# Nanobody design against a Micrococcales SMI1/KNR4 family protein

Target, an SMI1/KNR4 family protein from Micrococcales (possibly one domain of it): MTQRPALPELYERMVEAELTEIHPWALLLGDKWEHRATHIEEVFPGWEIVPFARRTDNDDVACWDGHRVVLIDDYDLMRDNGVVRRHVMREYPSMDEWLHTAVQDFIEFGPL

Starting nanobody, numbered sequentially along the chain: EVQLVESGGGLVQAGGSLRLSCVASGITKGIALWAWYRQPPGNERDWVATIVLDLELYADSVKGRFTVSRDNAKNTLYLQMNSLEPEDTATYYCWDYRFSIWGQGTLVTVSS

All structures and binding effects here are computed estimates that only experiments could confirm.

## 1. L53R

L53R is predicted to hurt binding. The binder's Leu53, in CDR2, lies against the target's Arg13, Met14 and Leu19. Arginine instead hydrogen-bonds to the backbone of target Ala17 and Glu18, and the nanobody docks differently. A charged side chain probably suits this largely hydrophobic patch poorly, so leucine stays.

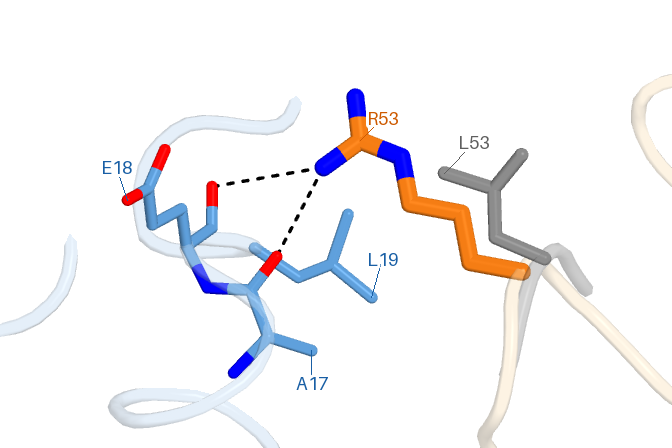
L53R near target Ala17, Glu18 and Leu19, with the old binder laid onto the new pose (old side chain gray, new one orange, target residues blue). Here and below, any dashes link polar atoms that lie close in one sampled model; the discussion ignores those that don't recur across predictions.

## 2. K29S

For the K29S variant, predicted affinity stays about level with the starting design, still the best so far. Lys29 in CDR1 forms a salt bridge with target Glu18 and a hydrogen bond to the backbone of target Glu16, whereas serine makes no lasting contact. These polar links seem dispensable, perhaps because water competes for them. The change is not kept.

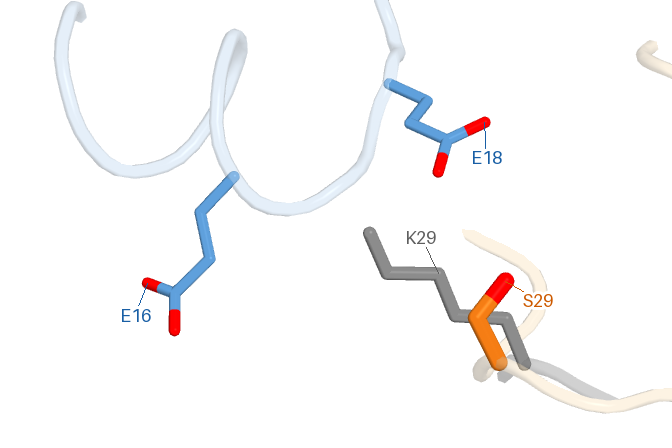
K29S with target Glu16 and Glu18.

## 3. D54E + Y97W

With D54E + Y97W, the binder's modelled grip holds roughly steady. Glutamate at CDR2 position 54 preserves the salt bridge to target Arg13. In CDR3, tryptophan covers target Leu19 and Phe106 as Tyr97 does, but loses the contact with Glu21, including a backbone hydrogen bond. The binder's Leu33 also reaches target Val103. The main interactions survive, and neither change is carried forward.

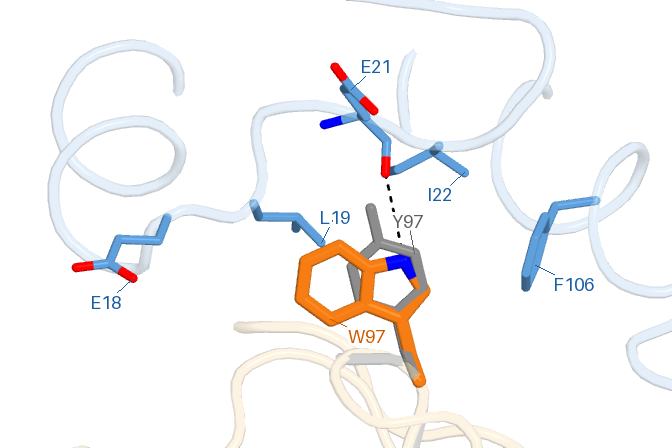
Y97W among target Leu19, Glu21, Ile22 and Phe106.

## 4. L53Q + D54T

L53Q + D54T is a large predicted loss for binding. The variant has no reliable docked position, so its contacts cannot be read. Glutamine puts a polar amide where leucine meets target Met14 and Leu19, and threonine lacks the charge to pair with target Arg13. Either could contribute, and both are dropped.

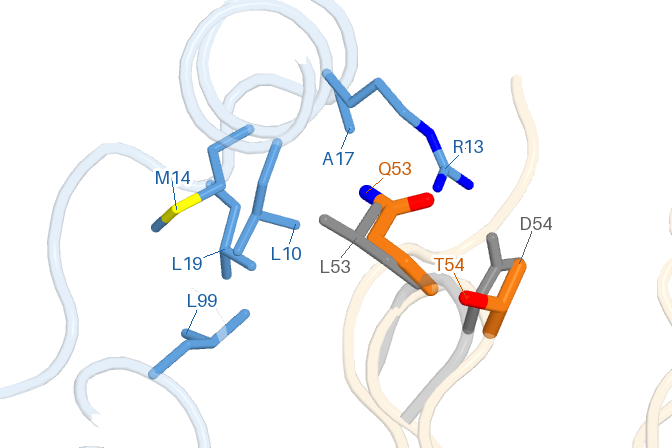
L53Q + D54T laid onto the earlier design's pose, near target Arg13, Met14 and Leu19.

## 5. D54Q + W95Q

D54Q + W95Q seems to matter little for predicted binding. Gln54 replaces the salt bridge to target Arg13 with a backbone hydrogen bond. In CDR3, Gln95 gives up the tryptophan's contacts with target Phe106 and Pro111. Neither original residue looks indispensable, although the pose changes, which clouds the comparison. The starting design remains the best so far.

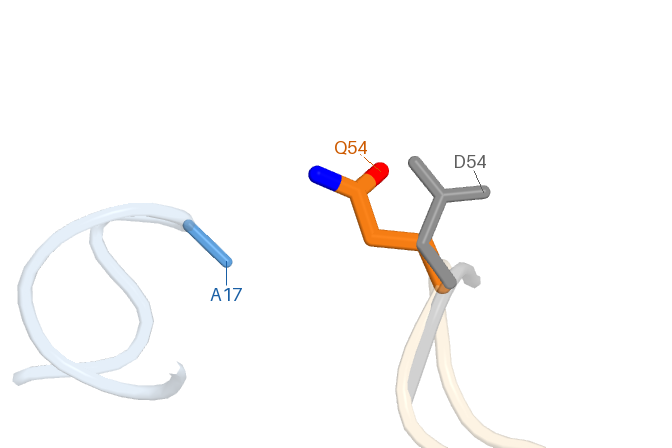
D54Q near target Ala17, with the old binder laid onto the new pose.

## 6. V52L + L53S

For the V52L + L53S variant, predicted affinity falls sharply, and no trustworthy pose emerges. Leucine adds bulk where the binder's Val52 touches target Val103, while serine removes most of the hydrophobic side chain at position 53. As in design 4, a polar residue at 53 is a plausible cause, though crowding at 52 cannot be excluded. The pair is discarded.

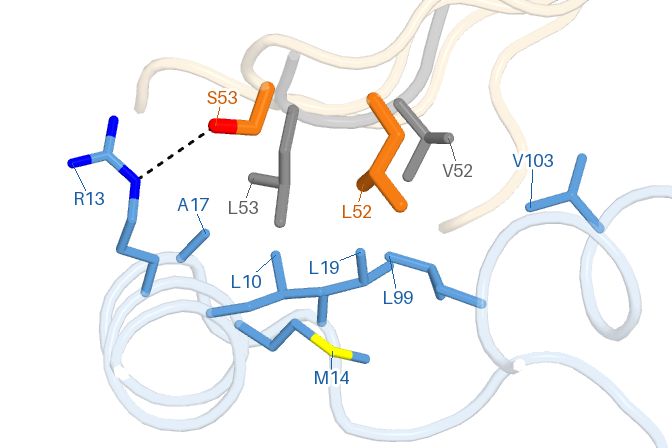
V52L + L53S with target Arg13, Met14, Leu19 and Val103.

## 7. Y97N

With Y97N in place, the binder's hold is expected to stay much the same. Asparagine retains the hydrogen bond to the backbone of target Glu21 but loses the ring's packing against Leu19, Glu21 and Phe106. In design 3, tryptophan keeps packing and loses the bond, so either kind of interaction may suffice here. Tyr97 stays.

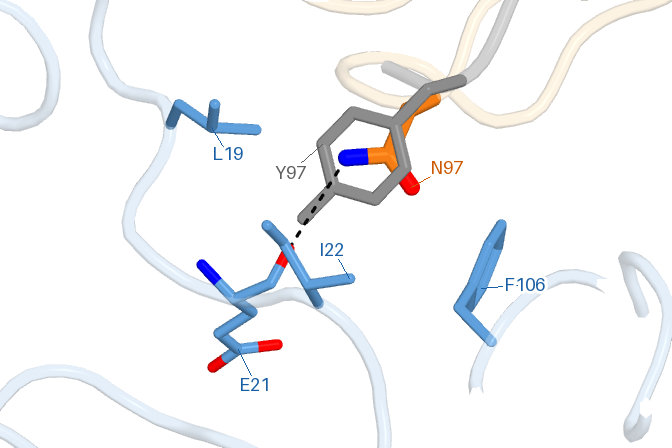
Y97N beside target Leu19, Glu21 and Phe106.

## 8. L53F + D54E

L53F + D54E is a predicted gain for binding. Phe53 keeps leucine's contacts with target Arg13, Met14 and Leu19 and extends to Leu10, Ala17 and Leu99. Glu54 maintains the salt bridge to Arg13, and the binder's framework Arg45 now touches target Leu112.

Fuller coverage of the hydrophobic patch by the ring is an attractive explanation, but neither change is tested alone. Both are carried forward as the best design so far.

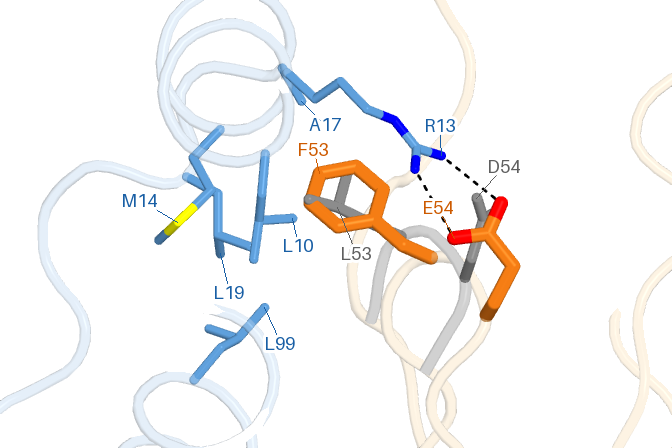
L53F + D54E against target Leu10, Arg13, Met14, Ala17, Leu19 and Leu99.

## 9. L55F + L57F

L55F + L57F appears to make little difference to predicted binding. Both CDR2 positions face a target helix. Position 55 trades target His100 for Asp96 while keeping Leu99, and position 57 trades Gln104 for Ile107 while keeping His100 and Val103. The binder's Thr50 gains target Ile107, and its Tyr37 loses Leu112. The rings seem merely to redistribute contact, so the leucines stay.

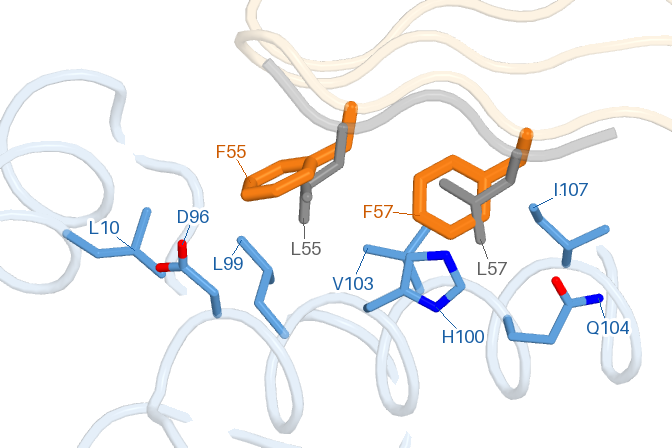
L55F + L57F along target Asp96, Leu99, His100, Val103, Gln104 and Ile107.

## 10. F53D + Y97I

For the F53D + Y97I variant, computed affinity drops far below that of the best design so far. Asp53 forms a salt bridge with target Arg13 but abandons the hydrophobic patch. Ile97 touches target Ile22 and Phe106, losing Leu19 and the Glu21 hydrogen bond. The binder's Lys29, Arg45 and Leu57 also lose contacts. The new charge pair does not appear to compensate, though the loss cannot be assigned to one change. Neither is kept.

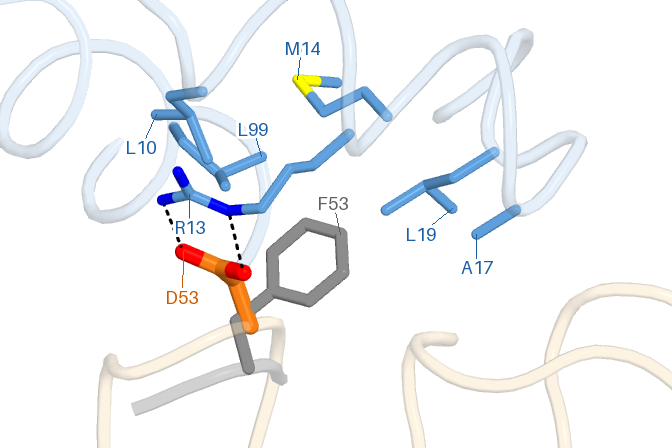
F53D among target Leu10, Arg13, Met14, Ala17, Leu19 and Leu99.

## 11. E56T + Y97H

With E56T + Y97H, the binder's hold is predicted to tighten. CDR2 position 56 has no persistent target contact before or after. His97 keeps both the packing against target Leu19 and Phe106 and the hydrogen bond to the Glu21 backbone. Meanwhile, the binder's Arg45 loses target Leu112 and its Phe53 loses Leu99.

The contacts do not explain the gain. A smaller ring may fit better, or removing a negative charge may help against an acidic target. The pair joins the best design so far.

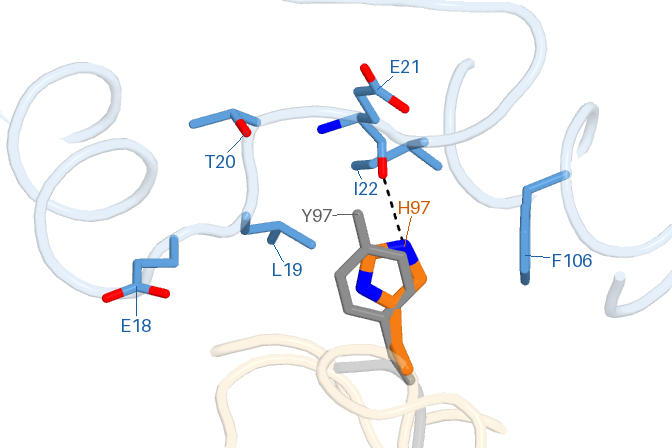
Y97H with target Leu19, Glu21, Ile22 and Phe106.

## 12. T56I

T56I is roughly neutral for predicted binding. Neither threonine nor isoleucine engages the target consistently, so the extra hydrophobic surface probably has nothing to lie against. Thr56 stays.

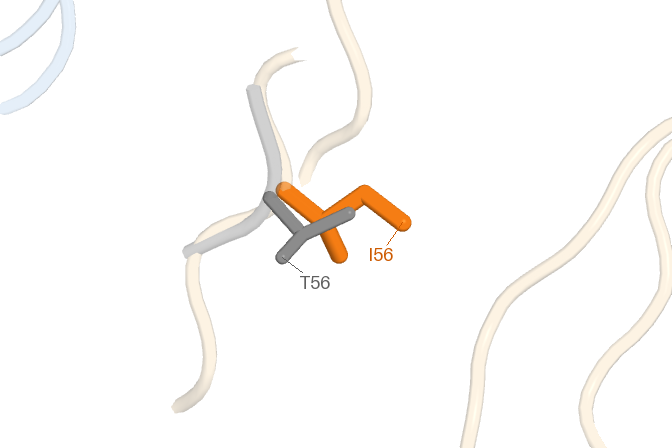
T56I, with no target residue close enough to be drawn.

## 13. S100N

S100N seems to leave predicted binding about where it is. Ser100 in CDR3 only grazes target Leu112, and asparagine brushes Pro111 and Leu112, while the binder's His97 loses contact with target Leu19. One small polar residue appears as good as another at this edge, and serine is retained.

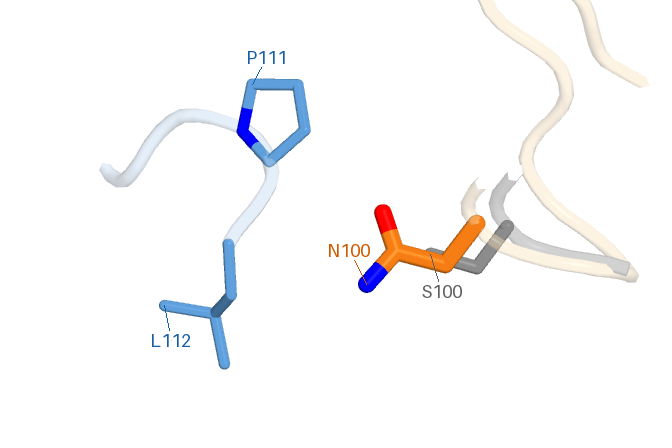
S100N near target Pro111 and Leu112.

## 14. L55I

For the L55I variant, modelled affinity stays about level. Isoleucine meets target Leu99 and His100 just as leucine does. Elsewhere, the binder's Lys29 settles against target Glu18, its Phe53 regains Leu99, and its His97 loses Leu19. Position 55 seems to accept several hydrophobic shapes, and the change is not adopted.

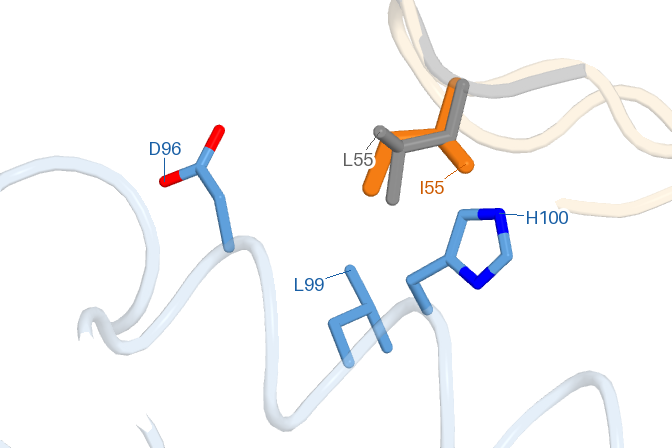
L55I beside target Asp96, Leu99 and His100.

## 15. H97A

With H97A, the binder's grip is expected to loosen greatly. Alanine loses target Leu19 and the hydrogen bond to the Glu21 backbone, and only skims Phe106. The tolerated tryptophan and asparagine each preserve one kind of interaction in earlier designs, whereas alanine offers essentially neither, which likely explains the drop. His97 stays.

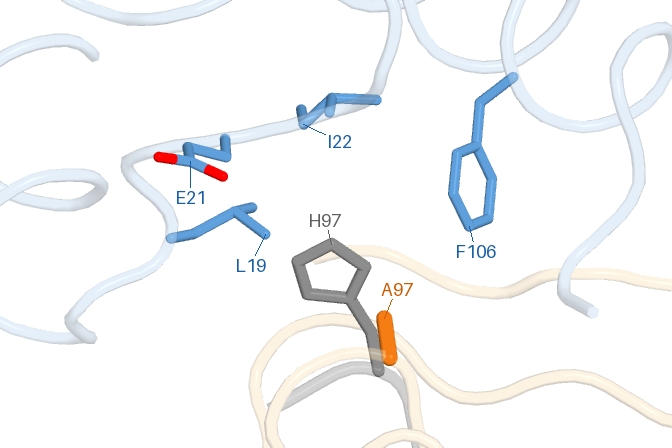
H97A facing target Leu19, Glu21, Ile22 and Phe106.

## 16. K29Y + F53Y

K29Y + F53Y is a predicted loss for binding. Tyr29 gives up lysine's links to target Glu16 and Glu18. Tyr53 still touches target Leu10 and Arg13 and hydrogen-bonds to the Arg13 backbone, but loses Met14, Ala17 and Leu19. Since K29S removes the same lysine links at little cost, suspicion falls on a hydroxyl entering the hydrophobic patch, though this pair does not prove it. Both changes are dropped.

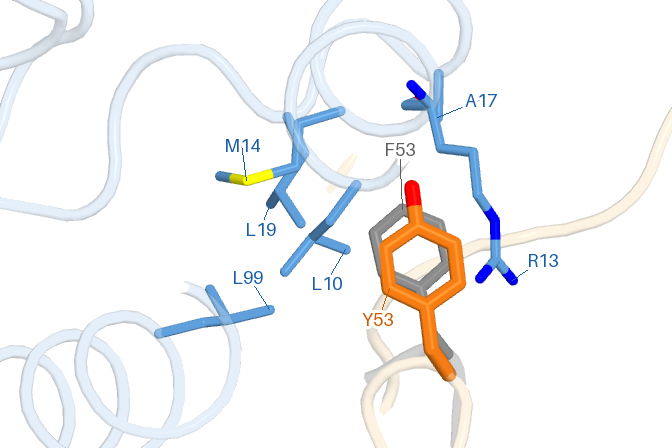
F53Y with target Leu10, Arg13, Met14, Ala17 and Leu19.

## 17. L33Y

L33Y is predicted to help binding. Leu33 in CDR1 touches only target Leu19, while tyrosine also reaches Ile22, Val103 and Phe106. The larger ring probably fills hydrophobic space between a target loop and helix.

Its neighbors adjust: the binder's Val52 and Leu55 gain contact with target Val103 and its His97 with Ile22, while Phe53 loses Leu19 and Leu57 loses Val103. This single change is carried forward into the best design so far.

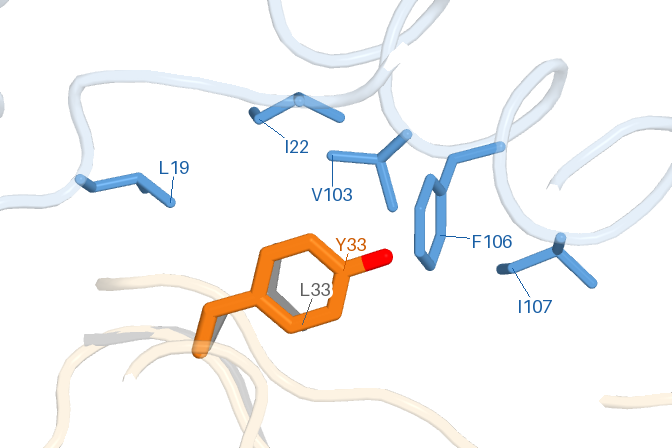
L33Y among target Leu19, Ile22, Val103 and Phe106.

## 18. I31P

For the I31P variant, predicted affinity is largely unchanged. CDR1 position 31 has no stable contact with the target as either residue. The binder's Lys29 loses its salt bridge to target Glu18, again suggesting that this link contributes little. Ile31 stays.

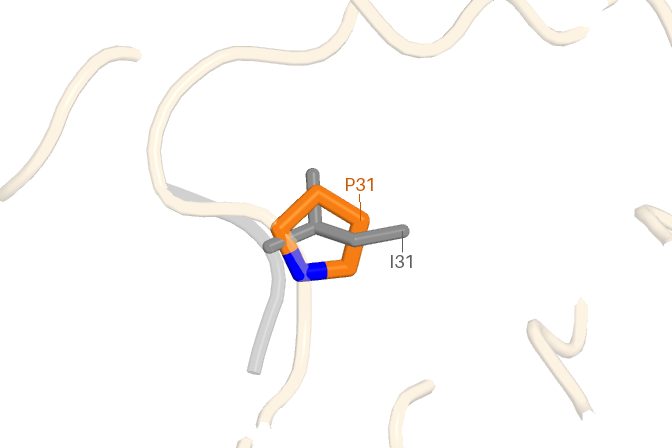
I31P, with no target residue near enough to be shown.

## 19. Y33F + T50N

With Y33F + T50N, the binder's hold is predicted to loosen. Phe33 keeps target Leu19 and Phe106 but no longer reaches Ile22 or Val103. Asn50 in CDR2, like threonine, makes only glancing contact with target Val103 and Ile107. The binder's Phe53 regains target Leu19 and its Leu57 regains Val103, while His97 loses Leu19. Tyrosine's extra reach may matter, but asparagine could share the blame. Neither change is kept.

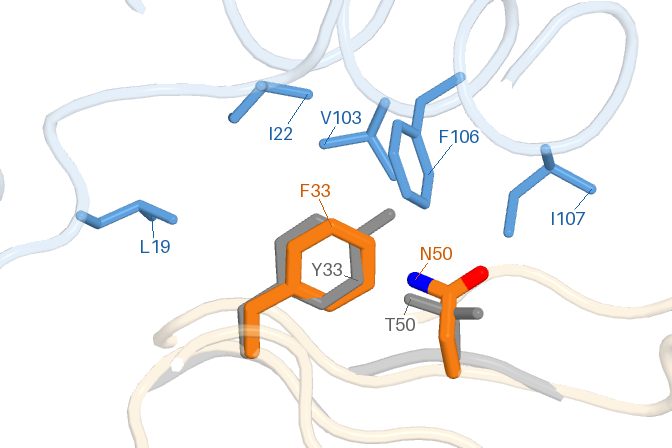
Y33F + T50N near target Leu19, Ile22, Val103, Phe106 and Ile107.

## The best design overall

Design 17 is the best overall, carrying L33Y + L53F + D54E + E56T + Y97H. It is predicted to bind far better than the starting nanobody, and its interface is modelled with confidence.

Final sequence: EVQLVESGGGLVQAGGSLRLSCVASGITKGIAYWAWYRQPPGNERDWVATIVFELTLYADSVKGRFTVSRDNAKNTLYLQMNSLEPEDTATYYCWDHRFSIWGQGTLVTVSS

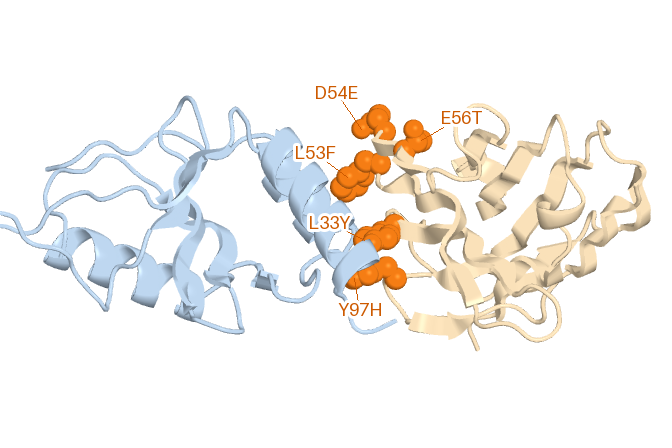
The whole final complex, with the target pale blue, the binder pale orange and the side chains that differ from the start as orange spheres.

## What this target wants from a binder

The predictions favor well-fitted rings at binder positions 33, 53 and 97. Tyr33 spans target Leu19, Ile22, Val103 and Phe106. Phe53 covers the helical patch of target Leu10, Arg13, Met14 and Ala17. His97 combines packing against target Leu19, Ile22 and Phe106 with a hydrogen bond to the Glu21 backbone. Only Tyr33's gain is shown by a single change, as the other two arrive in pairs.

Around them, the binder's hydrophobic Trp47, Val52, Leu55 and Leu57 line the target helix from His100 to Ile107, and its Tyr37, Trp95 and Trp102 meet target Leu112. Binder Glu54 pairs with target Arg13, and Lys29 and Arg98 with Glu18, although the salt bridges from 29 and 54 appear replaceable. Binder positions 31, 56 and 100 tolerate the single changes tried.

The predictions argue against charged or polar side chains at binder position 53, since every design with one fares worse, even when it makes a new hydrogen bond or salt bridge. They also argue against shrinking position 97 until it neither packs nor hydrogen-bonds. Extra bulk seems to pay off where it reaches further hydrophobic target surface, and to add little where it only swaps one contact for another.